Client: What are the two sequences?

Consultant: The target is a rhodanese domain-containing protein from Azoarcus: MDDAIAAVLGRAQGRAREGAYGYCGSLTPAEAWAVMEARPQAKLVDIRAWQECALVGHVPGAFEIEFRRFPDWTPAPEFVAEVSARLARGDLILLLGRTTGRADEAGRVLAGEGFRQVYIVLEGFEGEADAEGRRIVNGWRQAGLPWYQT

The starting design is a 93-residue minibinder: RKYLESKLAEDLSQKEFIKDLVYFNLDQIVKASKNKEEIAKLFEEKYEKILEVLKEVDSSAEILVELKNRIQEKKPDDPIIDLIDYIIQRLKQ

Co-folded model of the target and the binder:
């Protein structure tokens, strides 16, 4: 069990080294879920706008902390302060966005602020669009991982 | 690196967000419903929150016309089209 999770994190770290991310690594949704199941202290941070959580869906147990605000997608000035108020610099942090774009950006921001174990969740909540624009290709939701609507 | 940058640009598009938000919720309503009465009931439950978000973007109606036209080209009898039209009319008020 611990060896399997170490291998998952090792692959995630390898992706970050190859891509020069500036934070620890990237995990597929299935890998992120496996880490969360094996490490109860892992913290999933959903960095999407509140409109996305409210109208598209929530992940149970996630910390919902906006990185950029709809509609203009300007950076939320309180992002680092809110993460710092709720999480420790040494915590294992998994960042979940809509896709990977905001998560990658937020990961670099948190690493620059001294957060030592930051990973992003590849694909995000909604994943990629197909040729018809439908969000049914990949992502947390399409992977069948836990999510809910209110 | 270029992949991640392209995903950020897509992530930050008001147009893509609105299209995805509206299509997902309306498609969900239609697929969960047995008939037009259930569609209307479920639509009423979600309608105000959807409209509230759309009103934050001045071009929402134009964006929804684009979405509607795309759907009409592929499936002109799709029940989603009538729901989109209803939202467009309310945005113009």
């Amino acid at each position: 069990m611990d060896d399997a999770i170490a291998a998952v994190l090792g692959r995630a770290q390898g992706r970050a080294r190859e891509g020069a991310y500036g934070y620890c690594g990237s995990l597929t949704p299935a890998e992120a879920w496996a880490v969360m199941e094996a490490r109860p202290q892992a913290k999933l941070v959903d960095i999407r706008a509140w409109q996305e959580c409210a109208l598209v869906g929530h992940v149970p147990g996630a910390f919902e902390i906006e990185f950029r605000r709809f509609p203009d997608w300007t950076p939320a000035p309180e992002f680092v302060a809110e993460v710092s108020a709720r999480l420790a610099r040494g915590d294992l942090i998994l960042l979940l966005g809509r896709t990977t774009g905001r998560a990658d950006e937020a990961g670099r921001v948190l690493a620059g602020e001294g957060f030592r174990q930051v990973y992003i969740v590849l694909e995000g909540f909604e994943g990629e669009a197909d040729a018809e624009g439908r969000r049914i290709v990949n992502g947390w939701r399409q992977a069948g991982l836990p999510w809910y609507q209110t | 690196r270029k992949y991640l940058e392209s995903k950020l640009a897509e992530d930050l598009s008001q147009k893509e967000f609105i299209k995805d938000l509206v299509y997902f919720n309306l498609d969900q309503i239609v697929k969960a419903s047995k008939n037009k009465e259930e569609i209307a009931k479920l639509f009423e439950e979600k309608y105000e929150k959807i409209l509230e978000v759309l009103k934050e973007v001045d071009s929402s109606a134009e964006i929804l016309v684009e979405l509607k036209n795309r759907i009409q080209e592929k499936k002109p009898d799709d029940p989603i089209i009538d729901l989109i039209d209803y939202i467009i009319q309310r945005l113009k008020q």

Client: Where does the binder sit?

Consultant: Its first helix lies by the target's Gly101, Arg102 and Asp104. Its second and third helices cover a hydrophobic patch that includes the target's Leu55, Phe70 and Trp73, and the second also reaches the target's Arg98, Arg135 and Gln149. All structures and outcomes here are computed predictions, not measurements.

Client: What does E16G do to the starting design?

Consultant: It makes no real predicted difference, so the parent, meaning the best design so far, stays. Binder Glu16, in the second helix, hydrogen-bonds to target Arg98 through its backbone. Glycine keeps that bond, which needs no side chain.

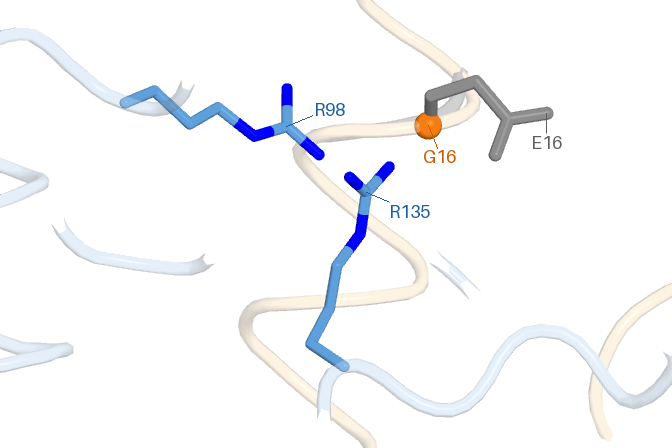
E16G near target Arg98 and Arg135, with the old side chain gray, the new one orange and the target's residues blue. Here and below, any dashes link polar atoms that lie close in one sampled model; the text follows the consensus of the predictions, so the two can differ.

Client: And L54A, in the third helix?

Consultant: That is computed to be unfavorable and is dropped. Neither leucine nor alanine has a steady target contact here, so the interface does not explain it. The larger side chain may support the binder's own fold.

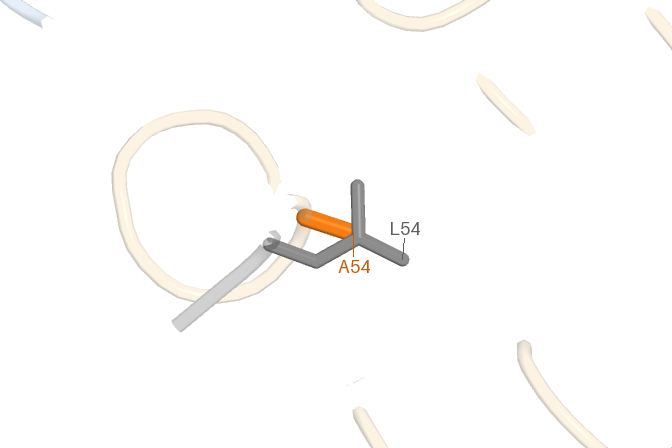
L54A, with no target residue close enough to be drawn.

Client: What about V57T, in the loop after that helix?

Consultant: The prediction is about level, and valine stays. Binder Val57 rests against target Phe70, while the similarly shaped but more polar threonine only grazes Phe70 and Pro71. Binder Ile18 picks up contact with Phe70, perhaps offsetting the looser packing nearby.

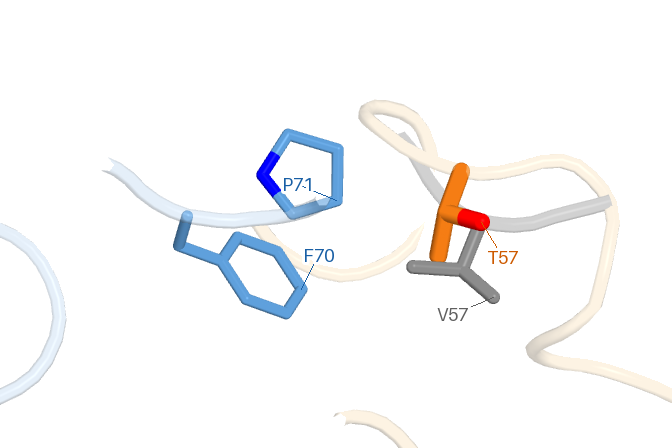
V57T beside target Phe70 and Pro71.

Client: How does E56S fare?

Consultant: It is computed to be neutral and is not kept. Binder Glu56, in the third helix, hydrogen-bonds to target Gln51 and lies against Phe70 and Pro71. The shorter serine loses the bond and just brushes the two rings, suggesting that these contacts contribute little.

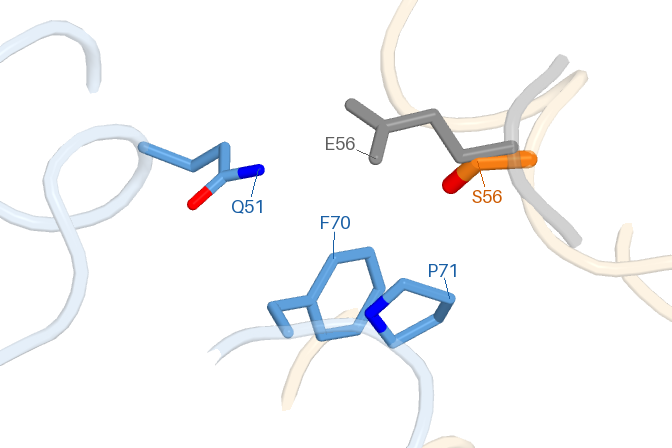
E56S with target Gln51, Phe70 and Pro71.

Client: What happens with F17K?

Consultant: A large predicted loss, so phenylalanine stays. Binder Phe17, in the second helix, nestles against target Glu52, Phe70 and Trp73. With lysine, the binder cannot be placed reliably, so there are no new contacts to read. A flexible, charged chain is probably a poor substitute for a ring among aromatic neighbors.

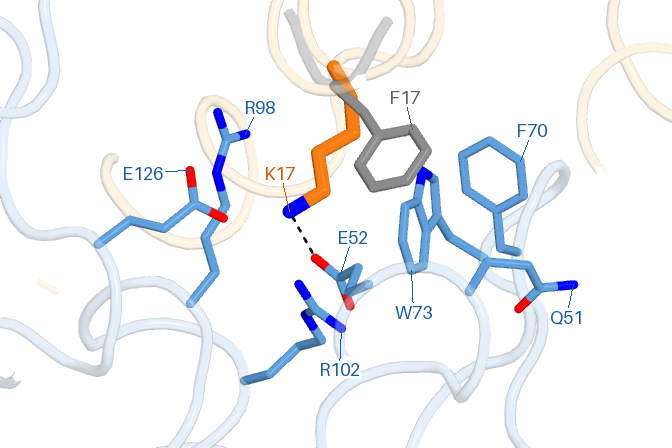
F17K amid target residues including Glu52, Phe70, Trp73 and Arg98.

Client: And R1W, at the binder's N-terminus?

Consultant: The predicted result hardly moves, and the parent stands. Binder Arg1 forms a salt bridge with target Asp104 but also sits near the positive Arg108. Tryptophan makes no lasting contact. Removing an attraction and a repulsion together may roughly cancel out.

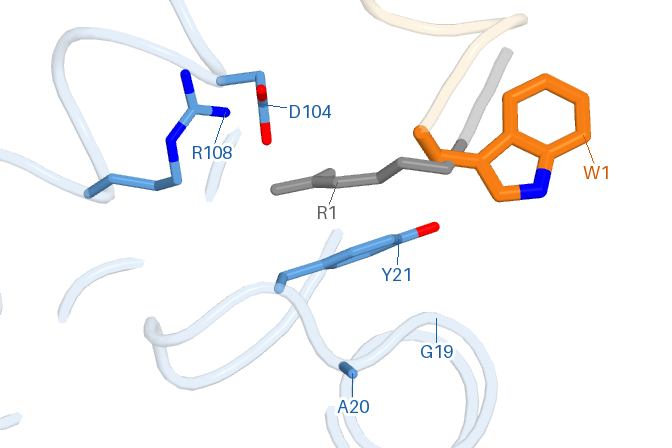
R1W near target Tyr21, Asp104 and Arg108.

Client: What does N25P do in the second helix?

Consultant: It is computed to be favorable and becomes the parent. Binder Asn25 hydrogen-bonds to the backbone of target Leu55, whereas proline only skims Leu55 and Gln149. Elsewhere, binder Ile18 gains packing against target Phe70, Leu21 against Gln51 and Arg1 against Arg108, while some contacts go, including binder Gln28's hydrogen bond to target Gln149. Proline restricts the backbone and often bends a helix, so the benefit may come from reseating its neighbors.

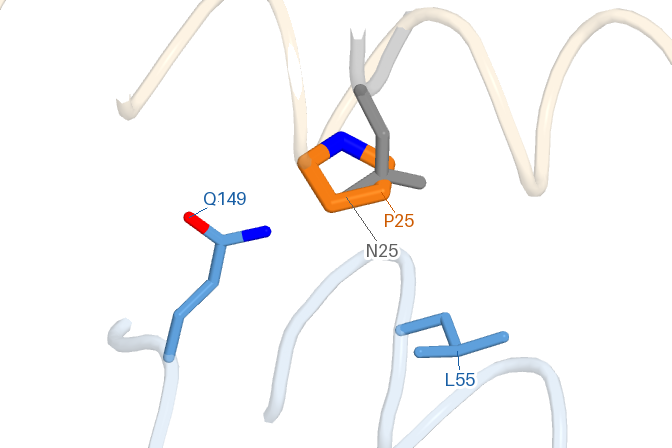
N25P next to target Leu55 and Gln149.

Client: Does V53M change anything on that parent?

Consultant: It is predicted to make little difference, so valine remains. From the binder's third helix, both side chains lie against target Gln51, Leu55 and Phe70. The patch seems to accept either hydrophobic shape, with no reward for extra length.

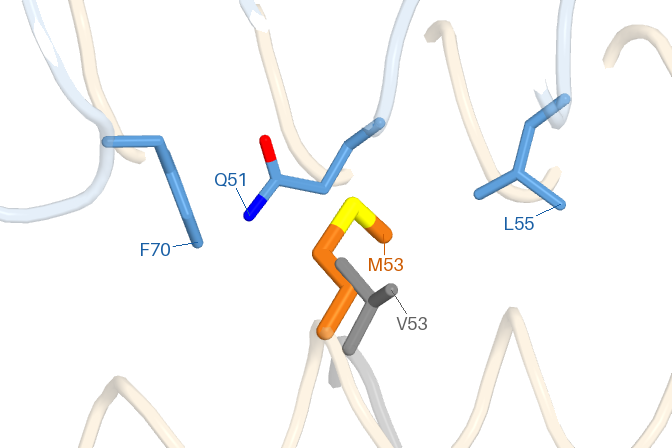
V53M against target Gln51, Leu55 and Phe70.

Client: What about Q14A, early in the second helix?

Consultant: This step is a predicted loss and is set aside. Binder Gln14 hydrogen-bonds to the backbone of target Pro71. Alanine has no polar group to do that and holds no steady contact. New contacts elsewhere, including a salt bridge from binder Lys7 to target Glu128, apparently do not compensate.

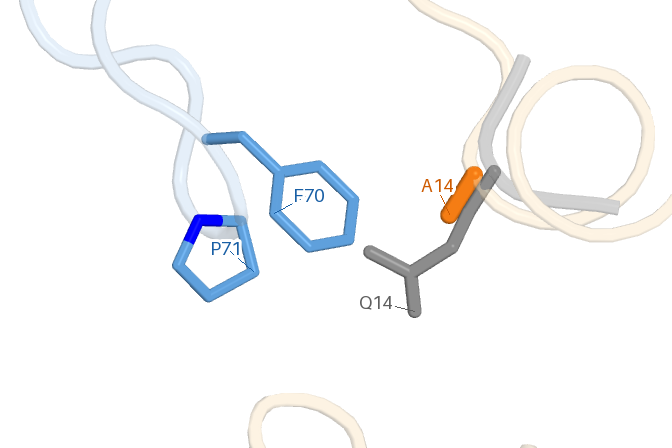
Q14A near target Phe70 and Pro71.

Client: And Q28W, farther along that helix?

Consultant: A predicted gain, and it joins N25P in the parent. Binder Gln28 lies against target Trp147 and Gln149. Tryptophan packs against Gln149 alone, and binder Lys46 gains a hydrogen bond to that same residue. The broad ring may steady this edge of the site, though the contacts leave the cause open.

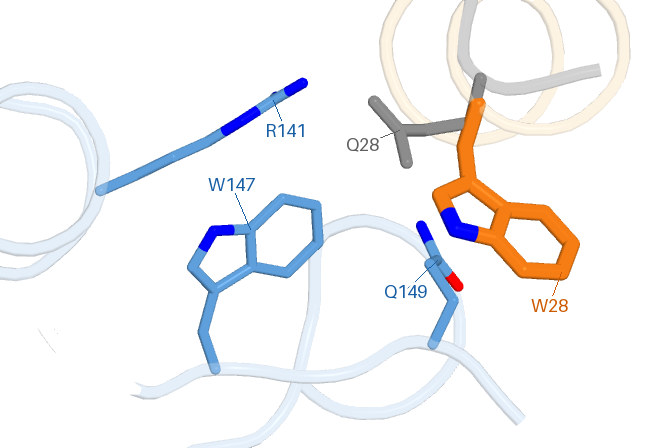
Q28W with target Arg141, Trp147 and Gln149.

Client: What does E16G do on this parent?

Consultant: Here it is computed to be strongly unfavorable, and glutamate stays. Binder Glu16 now has a salt bridge to target Arg135 as well as its backbone bond to Arg98. With glycine, no dependable binding arrangement emerges. Losing that bridge, or loosening a helix that now contains proline, could explain the contrast with the earlier step. An edit tolerated in one parent can be costly in another.

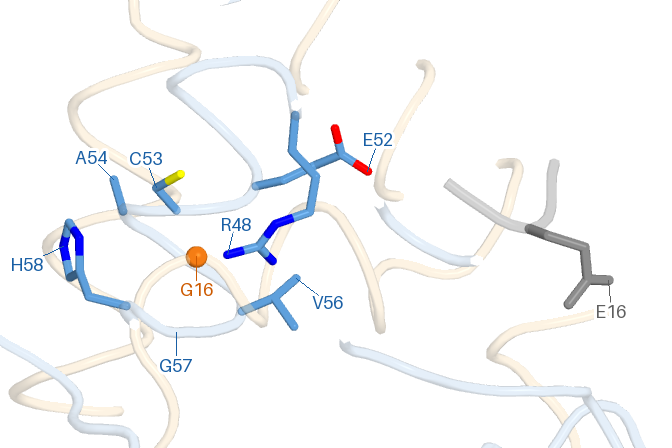
E16G laid onto the parent's pose, with target residues including Arg48, Glu52 and Val56.

Client: How about Q14N?

Consultant: It comes out even in the predictions and is not adopted. Like glutamine, binder Asn14 hydrogen-bonds to the backbone of target Pro71, and it adds a bond to Trp73 and packing against Phe70. Together with the alanine result, this suggests that an amide able to reach Pro71 matters more than its exact length.

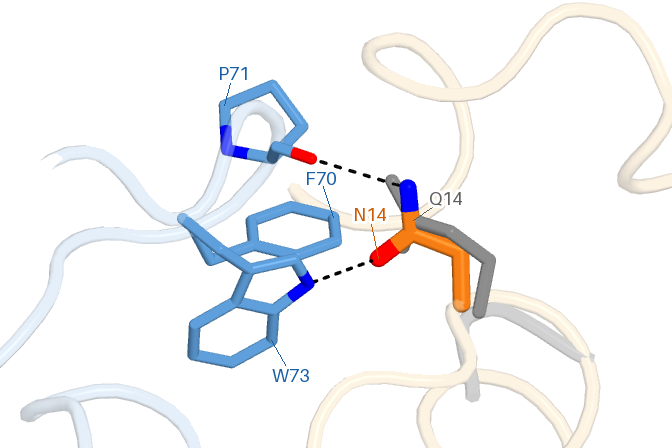
Q14N with target Phe70, Pro71 and Trp73.

Client: And L8Q, in the first helix?

Consultant: There is no clear predicted gain or loss, so leucine remains. Binder Leu8 sits against target Gly101, while glutamine finds no stable partner. That bit of hydrophobic packing appears dispensable.

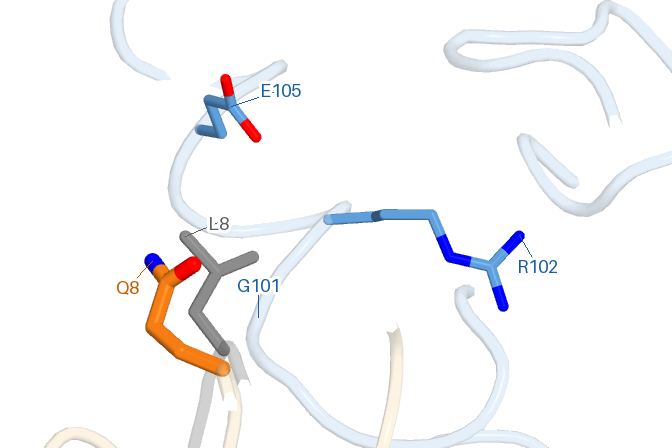
L8Q near target Gly101, Arg102 and Glu105.

Client: What does D20Q do?

Consultant: It brings a large predicted loss and is discarded. Binder Asp20, in the second helix, forms salt bridges with target Arg98 and Arg135, despite lying close to the negative Glu126. Neutral glutamine merely leans on Arg135, and binder Phe24 shifts from target Glu126 and Arg135 toward Trp147 and Gln149. Pairing with the arginines seems to outweigh any repulsion from Glu126.

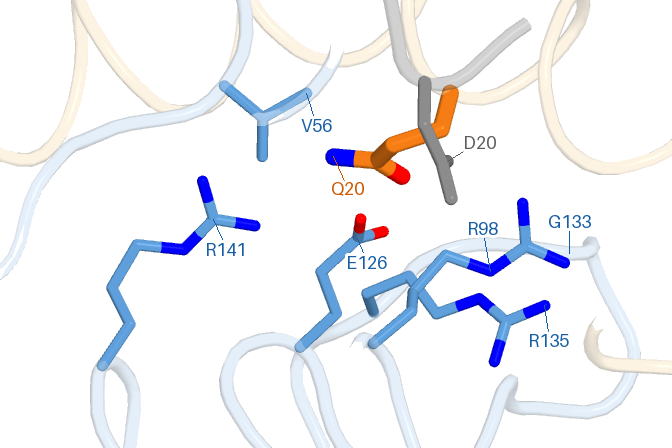
D20Q among target residues including Arg98, Glu126 and Arg135.

Client: What about S13N, in the loop between the first two helices?

Consultant: That edit is computed to be favorable and is carried forward. Serine and asparagine alike make only glancing contact with target Arg98, but neighboring binder Gln14 gains a hydrogen bond to target Trp73. Asparagine may shape the loop so that its neighbor is better placed.

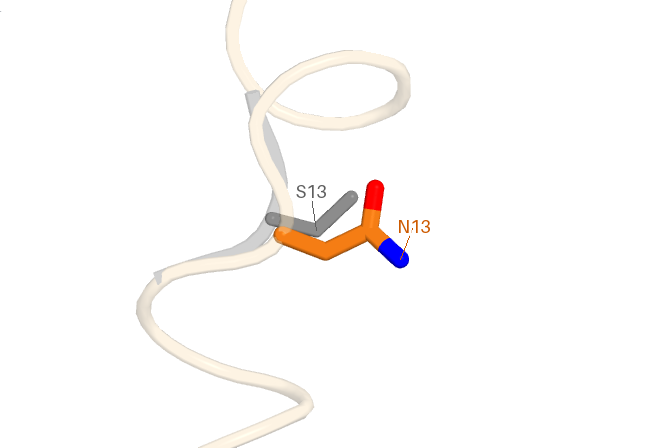
S13N, with no target residue near enough to be drawn.

Client: Which design is best overall?

Consultant: The one carrying S13N, N25P and Q28W, a large predicted gain over the start, with a confidently modelled interface: RKYLESKLAEDLNQKEFIKDLVYFPLDWIVKASKNKEEIAKLFEEKYEKILEVLKEVDSSAEILVELKNRIQEKKPDDPIIDLIDYIIQRLKQ

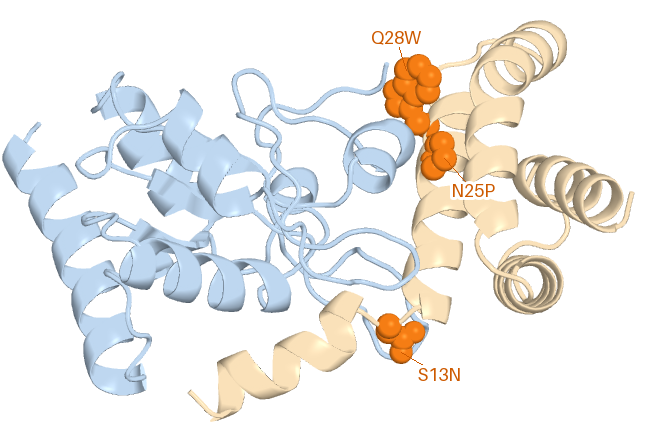
The whole final complex, with the target pale blue, the binder pale orange and the side chains that differ from the start as orange spheres.

Client: So what does this target want from a binder?

Consultant: The predictions favor an interface built on the binder's second helix: an aromatic ring at 17 against target Phe70 and Trp73, a negative charge at 20 between target Arg98 and Arg135, and an amide at 14 reaching the backbone of target Pro71. They also favor asparagine at binder position 13, proline at 25 and tryptophan at 28, possibly for how these position other residues.

Binder positions 1, 8, 53, 56 and 57 tolerate the substitutions tried. The edits to avoid, by these predictions, are lysine at 17, neutral glutamine at 20, alanine at 14 or 54, and glycine at 16 once Pro25 and Trp28 are in place.